Student: What surface does the binder cover on this diguanylate cyclase from Methylobacteriaceae? Here are the sequences.

Target, possibly a single domain: MSQRTGRPPSLLVVDADHFKRYNDRQGHAVGDEVLNGLARCLSAGVHRPDDLVARVGGEGFAILLPDTDREGAMRIAGKVHETVATLAVPSAGVEAGAVTVSVGVAVEDGSEEMGDLYRRADAALYEAKDAGRNQTCVAISADLDTACSRVAA

Starting minibinder: MFTKEDLKNDVDKAIKKIEKNGKISEKTLRWYQNVFAGMIAKHGIENYEEEFSELKEAYEEVKKKEQ

Predicted starting complex, target first:
Amino acid sequence: MSQRTGRPPSLLVVDADHFKRYNDRQGHAVGDEVLNGLARCLSAGVHRPDDLVARVGGEGFAILLPDTDREGAMRIAGKVHETVATLAVPSAGVEAGAVTVSVGVAVEDGSEEMGDLYRRADAALYEAKDAGRNQTCVAISADLDTACSRVAA
Amino acid sequence: MFTKEDLKNDVDKAIKKIEKNGKISEKTLRWYQNVFAGMIAKHGIENYEEEFSELKEAYEEVKKKEQ
């Protein structure tokens, strides 16, 4: 699929840390407002015409970056953490800094397998959660399948 | 939980983006399809052929207008 001429596509998979807590403790209306706020935060970090923020489940999102290399993807991931740090839902007692996300990043690496980009980003997301959440992990190589390089939030 | 309805909504967002931009490269279409295929595989979505067909139709329609 991808060529090495021009920028390779990148994918971020983003999950709200401890999201079940908001639904269980404060009700679905608060959870929905947190998710709406997250969607705004993610959208603020994308600039190119073909960038797309997609939903992946109840608390998960994907950011499709067809024309953004590894350095750009890392910069966007950093901006996501910074923007999420400002998210507040005052009516529900959710103050800025209370919501965090974990992020998995994958960059196209010449693999021809359909679905590979999502699979690698999802694995990196798992590693970010396993490492303590509120951080970004990057899939380094398809050869290592689950290998990640952690990037501070 | 990621459902077929969630997939359709994501595909519709991609279609709206294609239509709004009025252009899209074949490379970008393949990237969208790759990501959606990964979501489908991860979550066991069935009967997704219509969504992919709609996405390709949106791409083809924009390409006709660029001629």
């Amino acid at each position: 699929m991808s060529q090495r001429t021009g920028r390779p596509p990148s994918l971020l998979v983003v999950d709200a840390d401890h999201f079940k807590r908001y639904n269980d403790r404060q009700g679905h209306a608060v959870g929905d407002e947190v998710l709406n706020g997250l969607a705004r935060c993610l959208s603020a970090g994308v600039h190119r015409p073909d960038d797309l923020v997609a939903r992946v489940g109840g608390e998960g999102f994907a950011i499709l970056l067809p024309d953004t290399d590894r350095e750009g993807a890392m910069r966007i991931a950093g901006k996501v953490h910074e923007t999420v740090a400002t998210l507040a839902v005052p009516s529900a007692g959710v103050e800025a800094g209370a919501v965090t996300v974990s992020v998995g990043v994958a960059v196209e690496d010449g693999s021809e397998e359909m679905g590979d980009l999502y699979r690698r980003a999802d694995a990196a997301l798992y590693e970010a959660k396993d490492a303590g959440r509120n951080q970004t992990c990057v899939a380094i190589s398809a050869d290592l399948d689950t290998a990640c390089s952690r990037v501070a939030a | 939980m990621f459902t077929k309805e969630d997939l359709k909504n994501d595909v519709d967002k991609a279609i709206k983006k294609i239509e709004k931009n009025g252009k899209i490269s074949e490379k970008t279409l393949r990237w969208y399809q790759n990501v959606f295929a990964g979501m489908i595989a991860k979550h066991g979505i069935e009967n997704y052929e219509e969504e992919f067909s709609e996405l390709k139709e949106a791409y083809e329609e924009v390409k006709k207008k660029e001629q």

Tutor: It covers strand residues L52 to R55 and L64, neighboring loops including P49 to D51 and V56, and a helix bearing M114 and Y118. These structures and all effects on binding are computed, with nothing measured in an assay.

Student: The first mutant has Y to E at position 32 and F to G at position 36. What do the originals do?

Tutor: Binder Y32 hydrogen-bonds to the target's D50 backbone and rests against L52 and L64, while F36 grazes L52. The predicted loss is large, with no reliable docking. Putting a charge beside leucines while removing both rings probably spoils the fit.

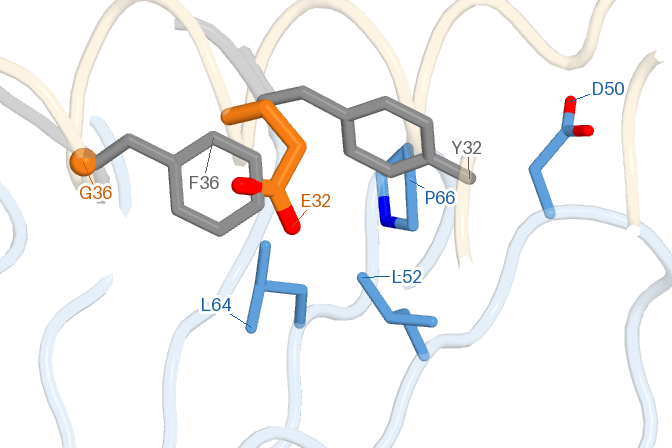
Y to E at position 32 and F to G at position 36, overlaid on the parent's pose near target D50, L52 and L64, with old side chains gray, new ones orange and target residues blue. Throughout, dashed lines are the polar contacts of just the one model drawn; a bond that most other predictions lack is treated as absent in the text.

Student: What about Y to V at position 32 with G to H at position 38?

Tutor: Besides Y32, this replaces a glycine lying lightly against target G115 and Y118. Predicted binding is greatly reduced, and no dependable pose emerges. Valine cannot supply tyrosine's hydrogen bond, though histidine may contribute too.

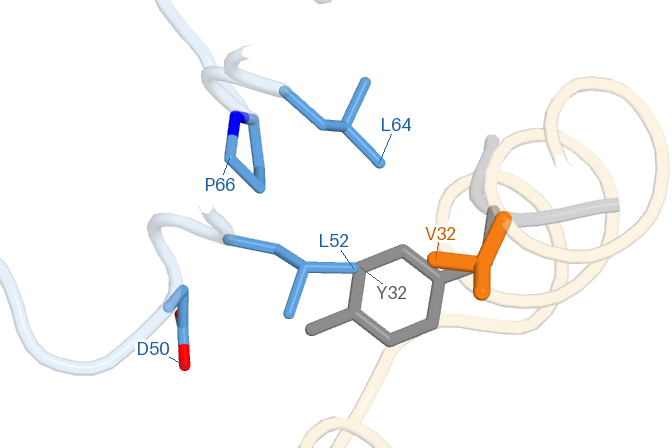
Y to V at position 32, near target D50, L52 and L64.

Student: And Q to K at position 33 with V to P at position 35?

Tutor: Q33 skims target M114, and V35 sits against target L11 and L64. This mutant underperforms badly in silico, its placement uncertain. Proline probably disrupts the binder's second helix.

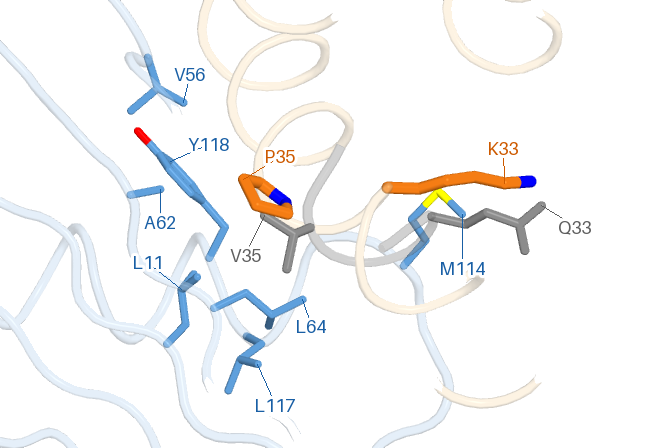
V to P at position 35 and Q to K at position 33, near target L11, L64 and M114.

Student: How about F to T at position 2 and F to K at position 36?

Tutor: F2, in a binder loop, lies across target R55, V56 and G57, and F36 brushes L52. The mutant is predicted to bind far more weakly, without a credible pose. Both replacements remove hydrophobic rings, and either could matter.

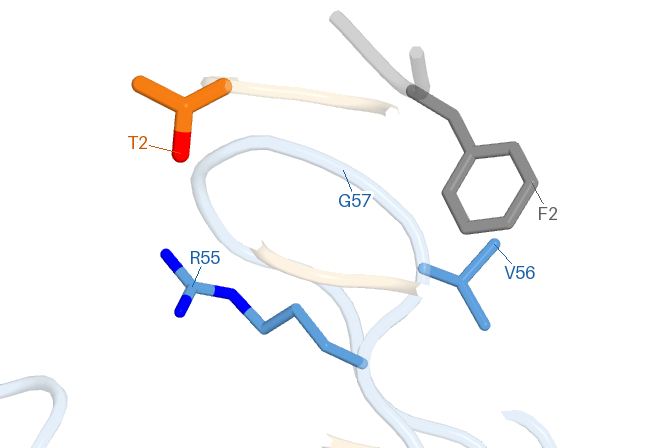
F to T at position 2, overlaid on the parent's pose near target R55, V56 and G57.

Student: What comes of N to D at position 34 with G to M at position 38?

Tutor: N34 hydrogen-bonds to the target backbone at E113, G115 and L117 and touches M114; G38 hardly reaches Y118. Predicted binding is reduced. The pose shifts, and M38 meets M114 and Y118, but D34 keeps only the M114 contact. Aspartate's side chain cannot donate hydrogen bonds, a plausible cause.

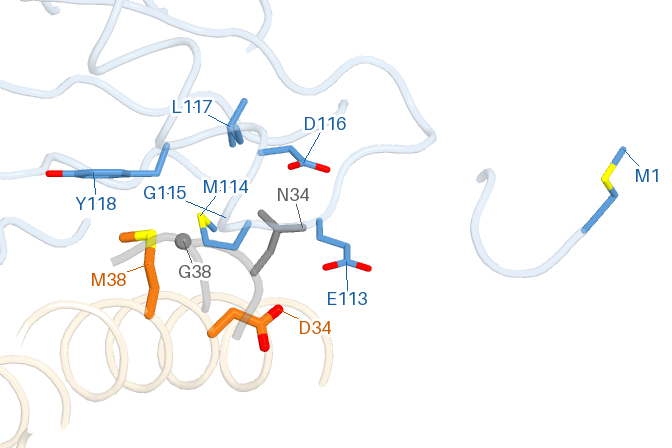
N to D at position 34 and G to M at position 38, beside target E113 to Y118.

Student: And K to E at position 17 with K to A at position 42?

Tutor: K17 hydrogen-bonds to the target's D51 backbone; K42 leans on Y118 and forms a salt bridge with D122. A large predicted loss follows, with no trustworthy pose. Removing positive charges near target aspartates, and adding a negative one, may explain it.

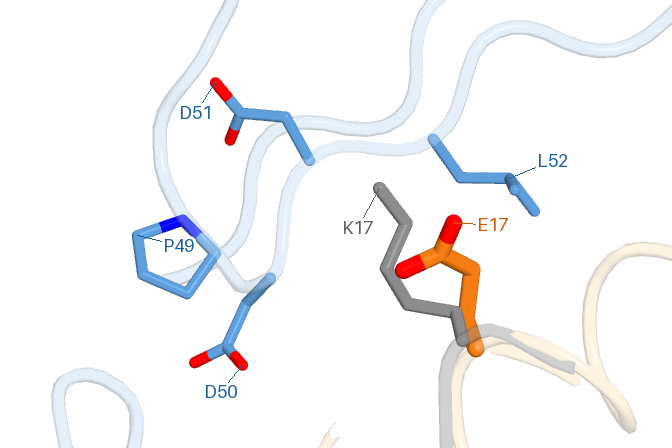
K to E at position 17, near target P49 to L52.

Student: What about F to L at position 2 and A to L at position 37?

Tutor: F2 covers target R55 to G57, and A37 touches M114. Predicted binding is essentially unchanged, so the parent stays. L2 retains only V56, and L37 still meets M114. Leucine seems to preserve enough hydrophobic contact, although opposing effects could cancel.

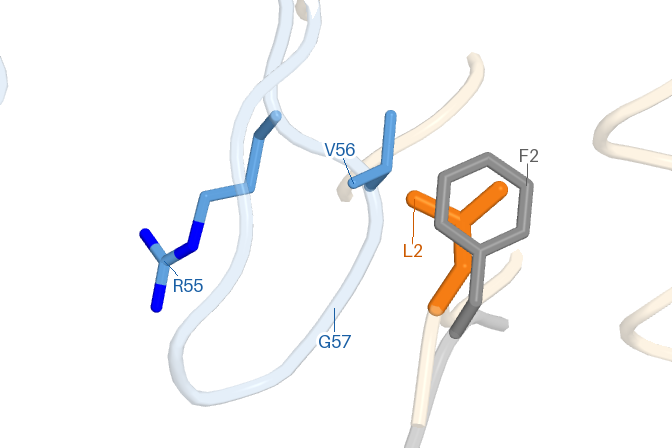
F to L at position 2, near target R55, V56 and G57.

Student: Suppose we take Y to H at position 32 and M to H at position 39?

Tutor: Y32 bridges target D50 and the leucines, while M39 nestles against V56 and Y118. Predicted binding drops sharply, leaving the docking unresolved. Histidine may be too polar for these greasy sites.

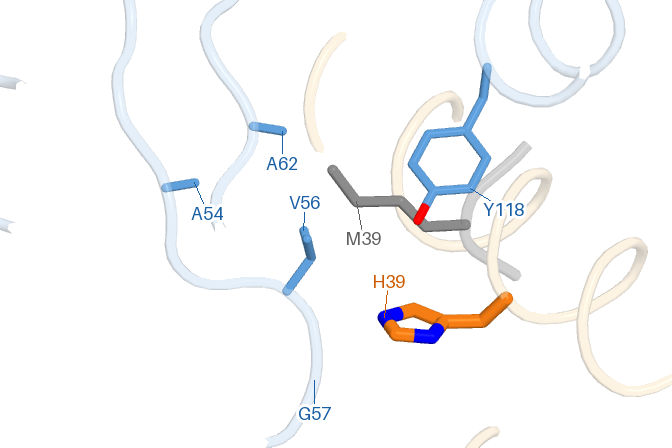
M to H at position 39, near target V56 and Y118.

Student: And R to L at position 30 with Y to F at position 32?

Tutor: R30 touches target M1, and Y32's hydroxyl group is the likely link to D50. The mutant underperforms in silico. L30 has no lasting contact, and F32 keeps only L64. That suggests the ring alone is insufficient, though losing R30 could also count.

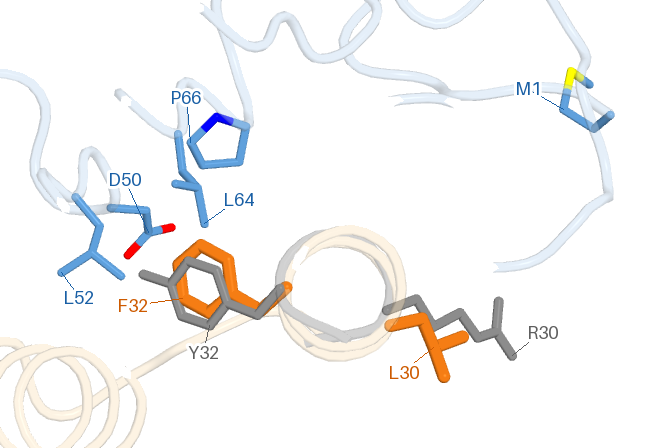
Y to F at position 32 and R to L at position 30, near target M1, D50, L52 and L64.

Student: What about F to Y at position 2 with N to D at position 34?

Tutor: F2 rests on target R55 to G57, and N34 bonds to the backbone around G115. This is a predicted loss. Y2 gives up R55; D34 keeps a bond to G115 but loses those to E113 and L117, again suggesting that asparagine's amide helps.

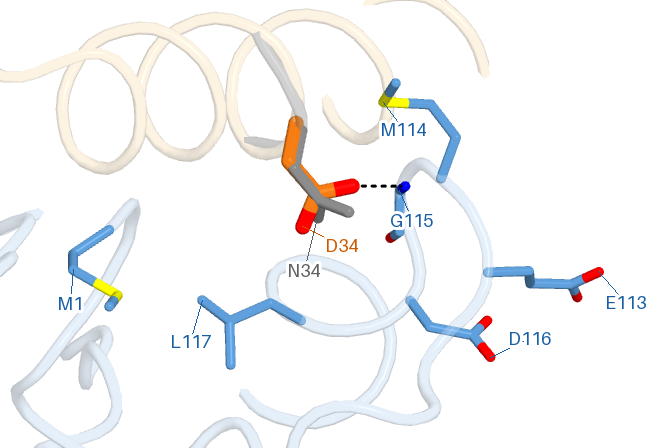
N to D at position 34, beside target E113 to L117.

Student: How do A to I at position 14 and Y to A at position 32 fare?

Tutor: Both original residues touch target L52, with Y32 also engaging D50 and L64. The mutant is predicted to bind more weakly. I14 still meets L52, but A32 scarcely reaches the leucines, and binder N21 lets go of target P49 and D50. Losing tyrosine may loosen that whole edge.

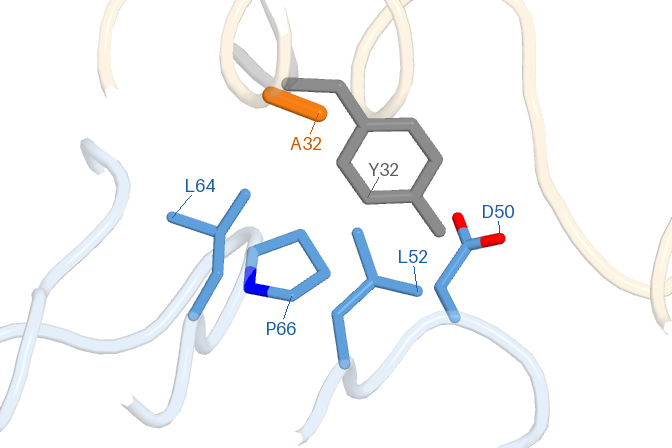
Y to A at position 32, near target D50, L52 and L64.

Student: And K to R at position 17 with M to L at position 39?

Tutor: K17 bonds to the target's D51 backbone, and M39 contacts V56 and Y118. Predicted binding is reduced. L39 keeps both neighbors, whereas R17 loses the hydrogen bond, so positive charge alone may not be enough there.

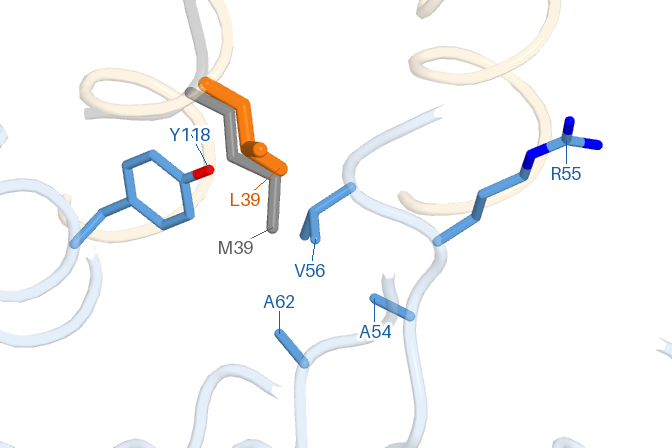
M to L at position 39, near target V56 and Y118.

Student: What about K to V at position 13 with V to L at position 35?

Tutor: K13 grazes target L52, V53 and R55, and V35 contacts L11 and L64. This mutant outperforms the parent in silico and takes its place. V13 only brushes L52 and V53, while L35 touches L11. The contacts don't explain the gain, though removing a positive charge near R55 might help.

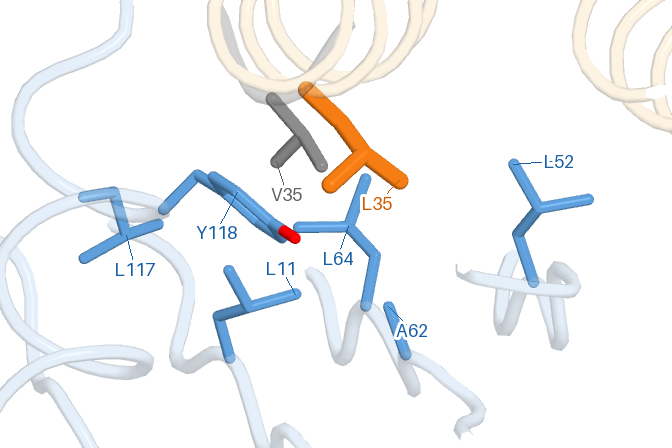
V to L at position 35, near target L11, L52 and L64.

Student: On that parent, what do Y to L at position 32 and F to N at position 36 do?

Tutor: Y32 still holds target D50, L52 and L64, with F36 just reaching L52. The predicted loss is large, and no convincing pose remains. Both rings beside L52 are gone, probably leaving it poorly covered.

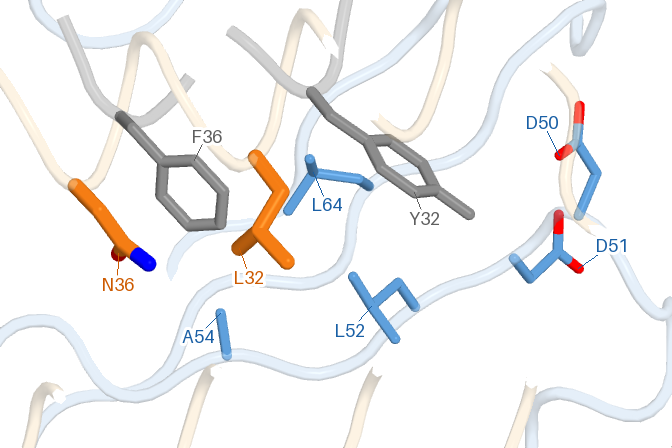
Y to L at position 32 and F to N at position 36, near target D50, L52 and L64.

Student: And W to E at position 31 with G to M at position 38?

Tutor: W31 lies against target P9 and E108, and G38 is barely in contact with G115 and Y118. Predicted binding is improved, making this the parent. E31 keeps P9, and M38 settles on Y118, which binder M39 releases. Binder K17 and K27 gain bonds to the backbone of target P49 and R7. Methionine may fill space that glycine left empty, but it also appeared in an underperforming mutant, and neither replacement is isolated.

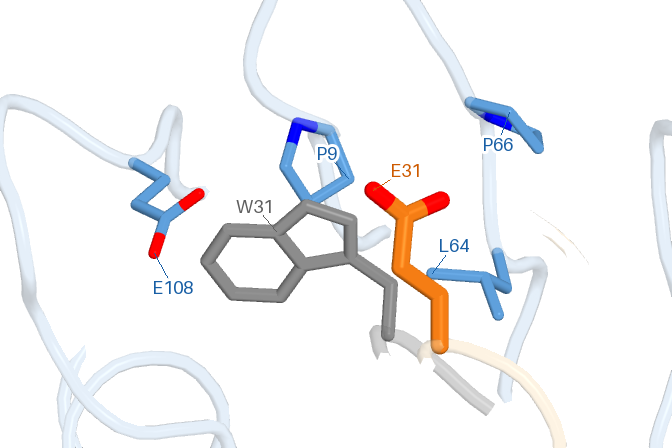
W to E at position 31, near target P9 and E108.

Student: What about E to A at position 26 with Y to L at position 32?

Tutor: E26 has no persistent target contact, while Y32 retains its usual partners. The mutant underperforms by a wide margin in silico. A26 makes no lasting contact either. L32 touches target L52 and L64, but the D50 bond disappears, the pose moves, and binder K17 and T28 leave D50 too. Tyrosine's hydrogen bond probably helps position the binder.

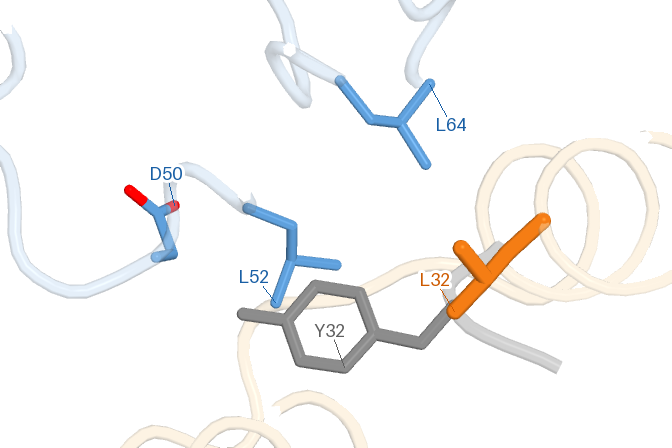
Y to L at position 32, near target D50, L52 and L64.

Student: And D to N at position 10 with Y to I at position 32?

Tutor: Alongside Y32, this changes D10, which touches target A54 and R55 and bonds to the R55 backbone. Predicted binding is greatly reduced. N10 preserves those contacts, while I32 keeps only L52. That points toward the missing tyrosine, although D10's charge could matter.

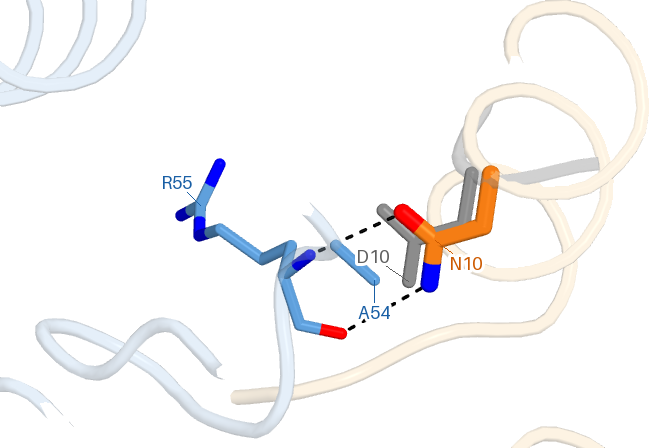
D to N at position 10, beside target A54 and R55.

Student: How about F to V at position 2 and L to F at position 35?

Tutor: F2 spans target R55 to G57, and in this parent L35 contacts L64 and M114. The result is a predicted loss. V2 holds only V56, while F35 adds L11, A54 and A62, and binder N34 leaves M114. The ring may crowd its site, or valine may cover too little.

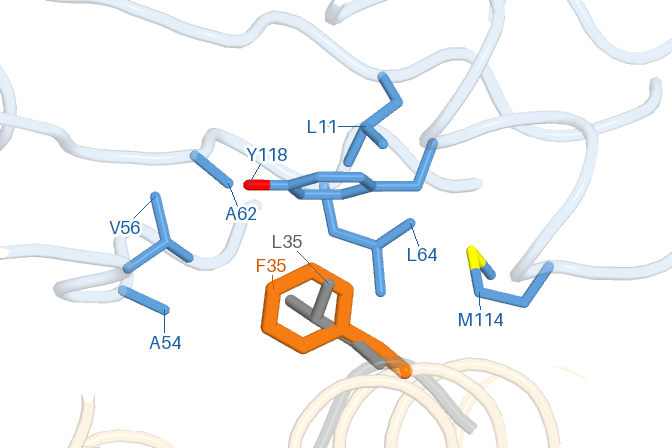
L to F at position 35, near target L11, A54, A62, L64 and M114.

Student: And F to Y at position 2 with Y to I at position 32?

Tutor: F2 lies over the target's V56 loop, and Y32 links D50 with the leucines. The mutant is predicted to bind far more weakly, with no reliable placement. Losing Y32 is the likelier cause, given that every mutant lacking it underperforms.

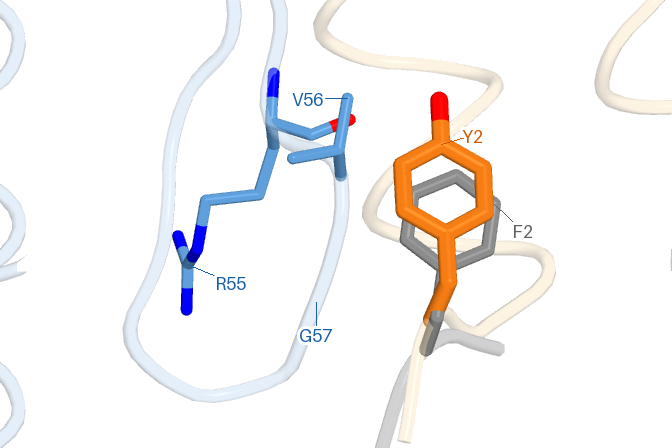
F to Y at position 2, overlaid on the parent's pose near target R55, V56 and G57.

Student: Which design is best overall?

Tutor: The one carrying K to V at position 13, W to E at position 31, V to L at position 35 and G to M at position 38. It has a confidently modelled interface and far outperforms the start in silico.

Its sequence is: MFTKEDLKNDVDVAIKKIEKNGKISEKTLREYQNLFAMMIAKHGIENYEEEFSELKEAYEEVKKKEQ

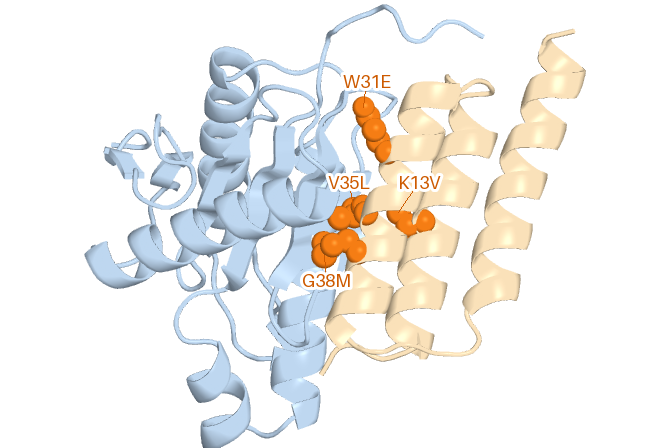
The final complex, with the target pale blue, the binder pale orange and side chains that differ from the start as orange spheres.

Student: So what does this target want from a binder?

Tutor: The predictions favor tyrosine at binder position 32 above all, covering target L52 and L64 while bonding to the D50 backbone. Around it they favor hydrophobic side chains: L35 against L64 and M114, F36 against L52, M38 against Y118, M39 against V56, and phenylalanine or leucine at position 2 over V56. Binder D10, K17 and N21 add hydrogen bonds to the target backbone, and V13 and E31 suit the edges.

They disfavor replacing Y32, proline or phenylalanine at position 35, aspartate at 34, polar residues at 36 or 39, and changing K17 or K42. Because replacements always come in pairs here, each single-position preference remains an inference.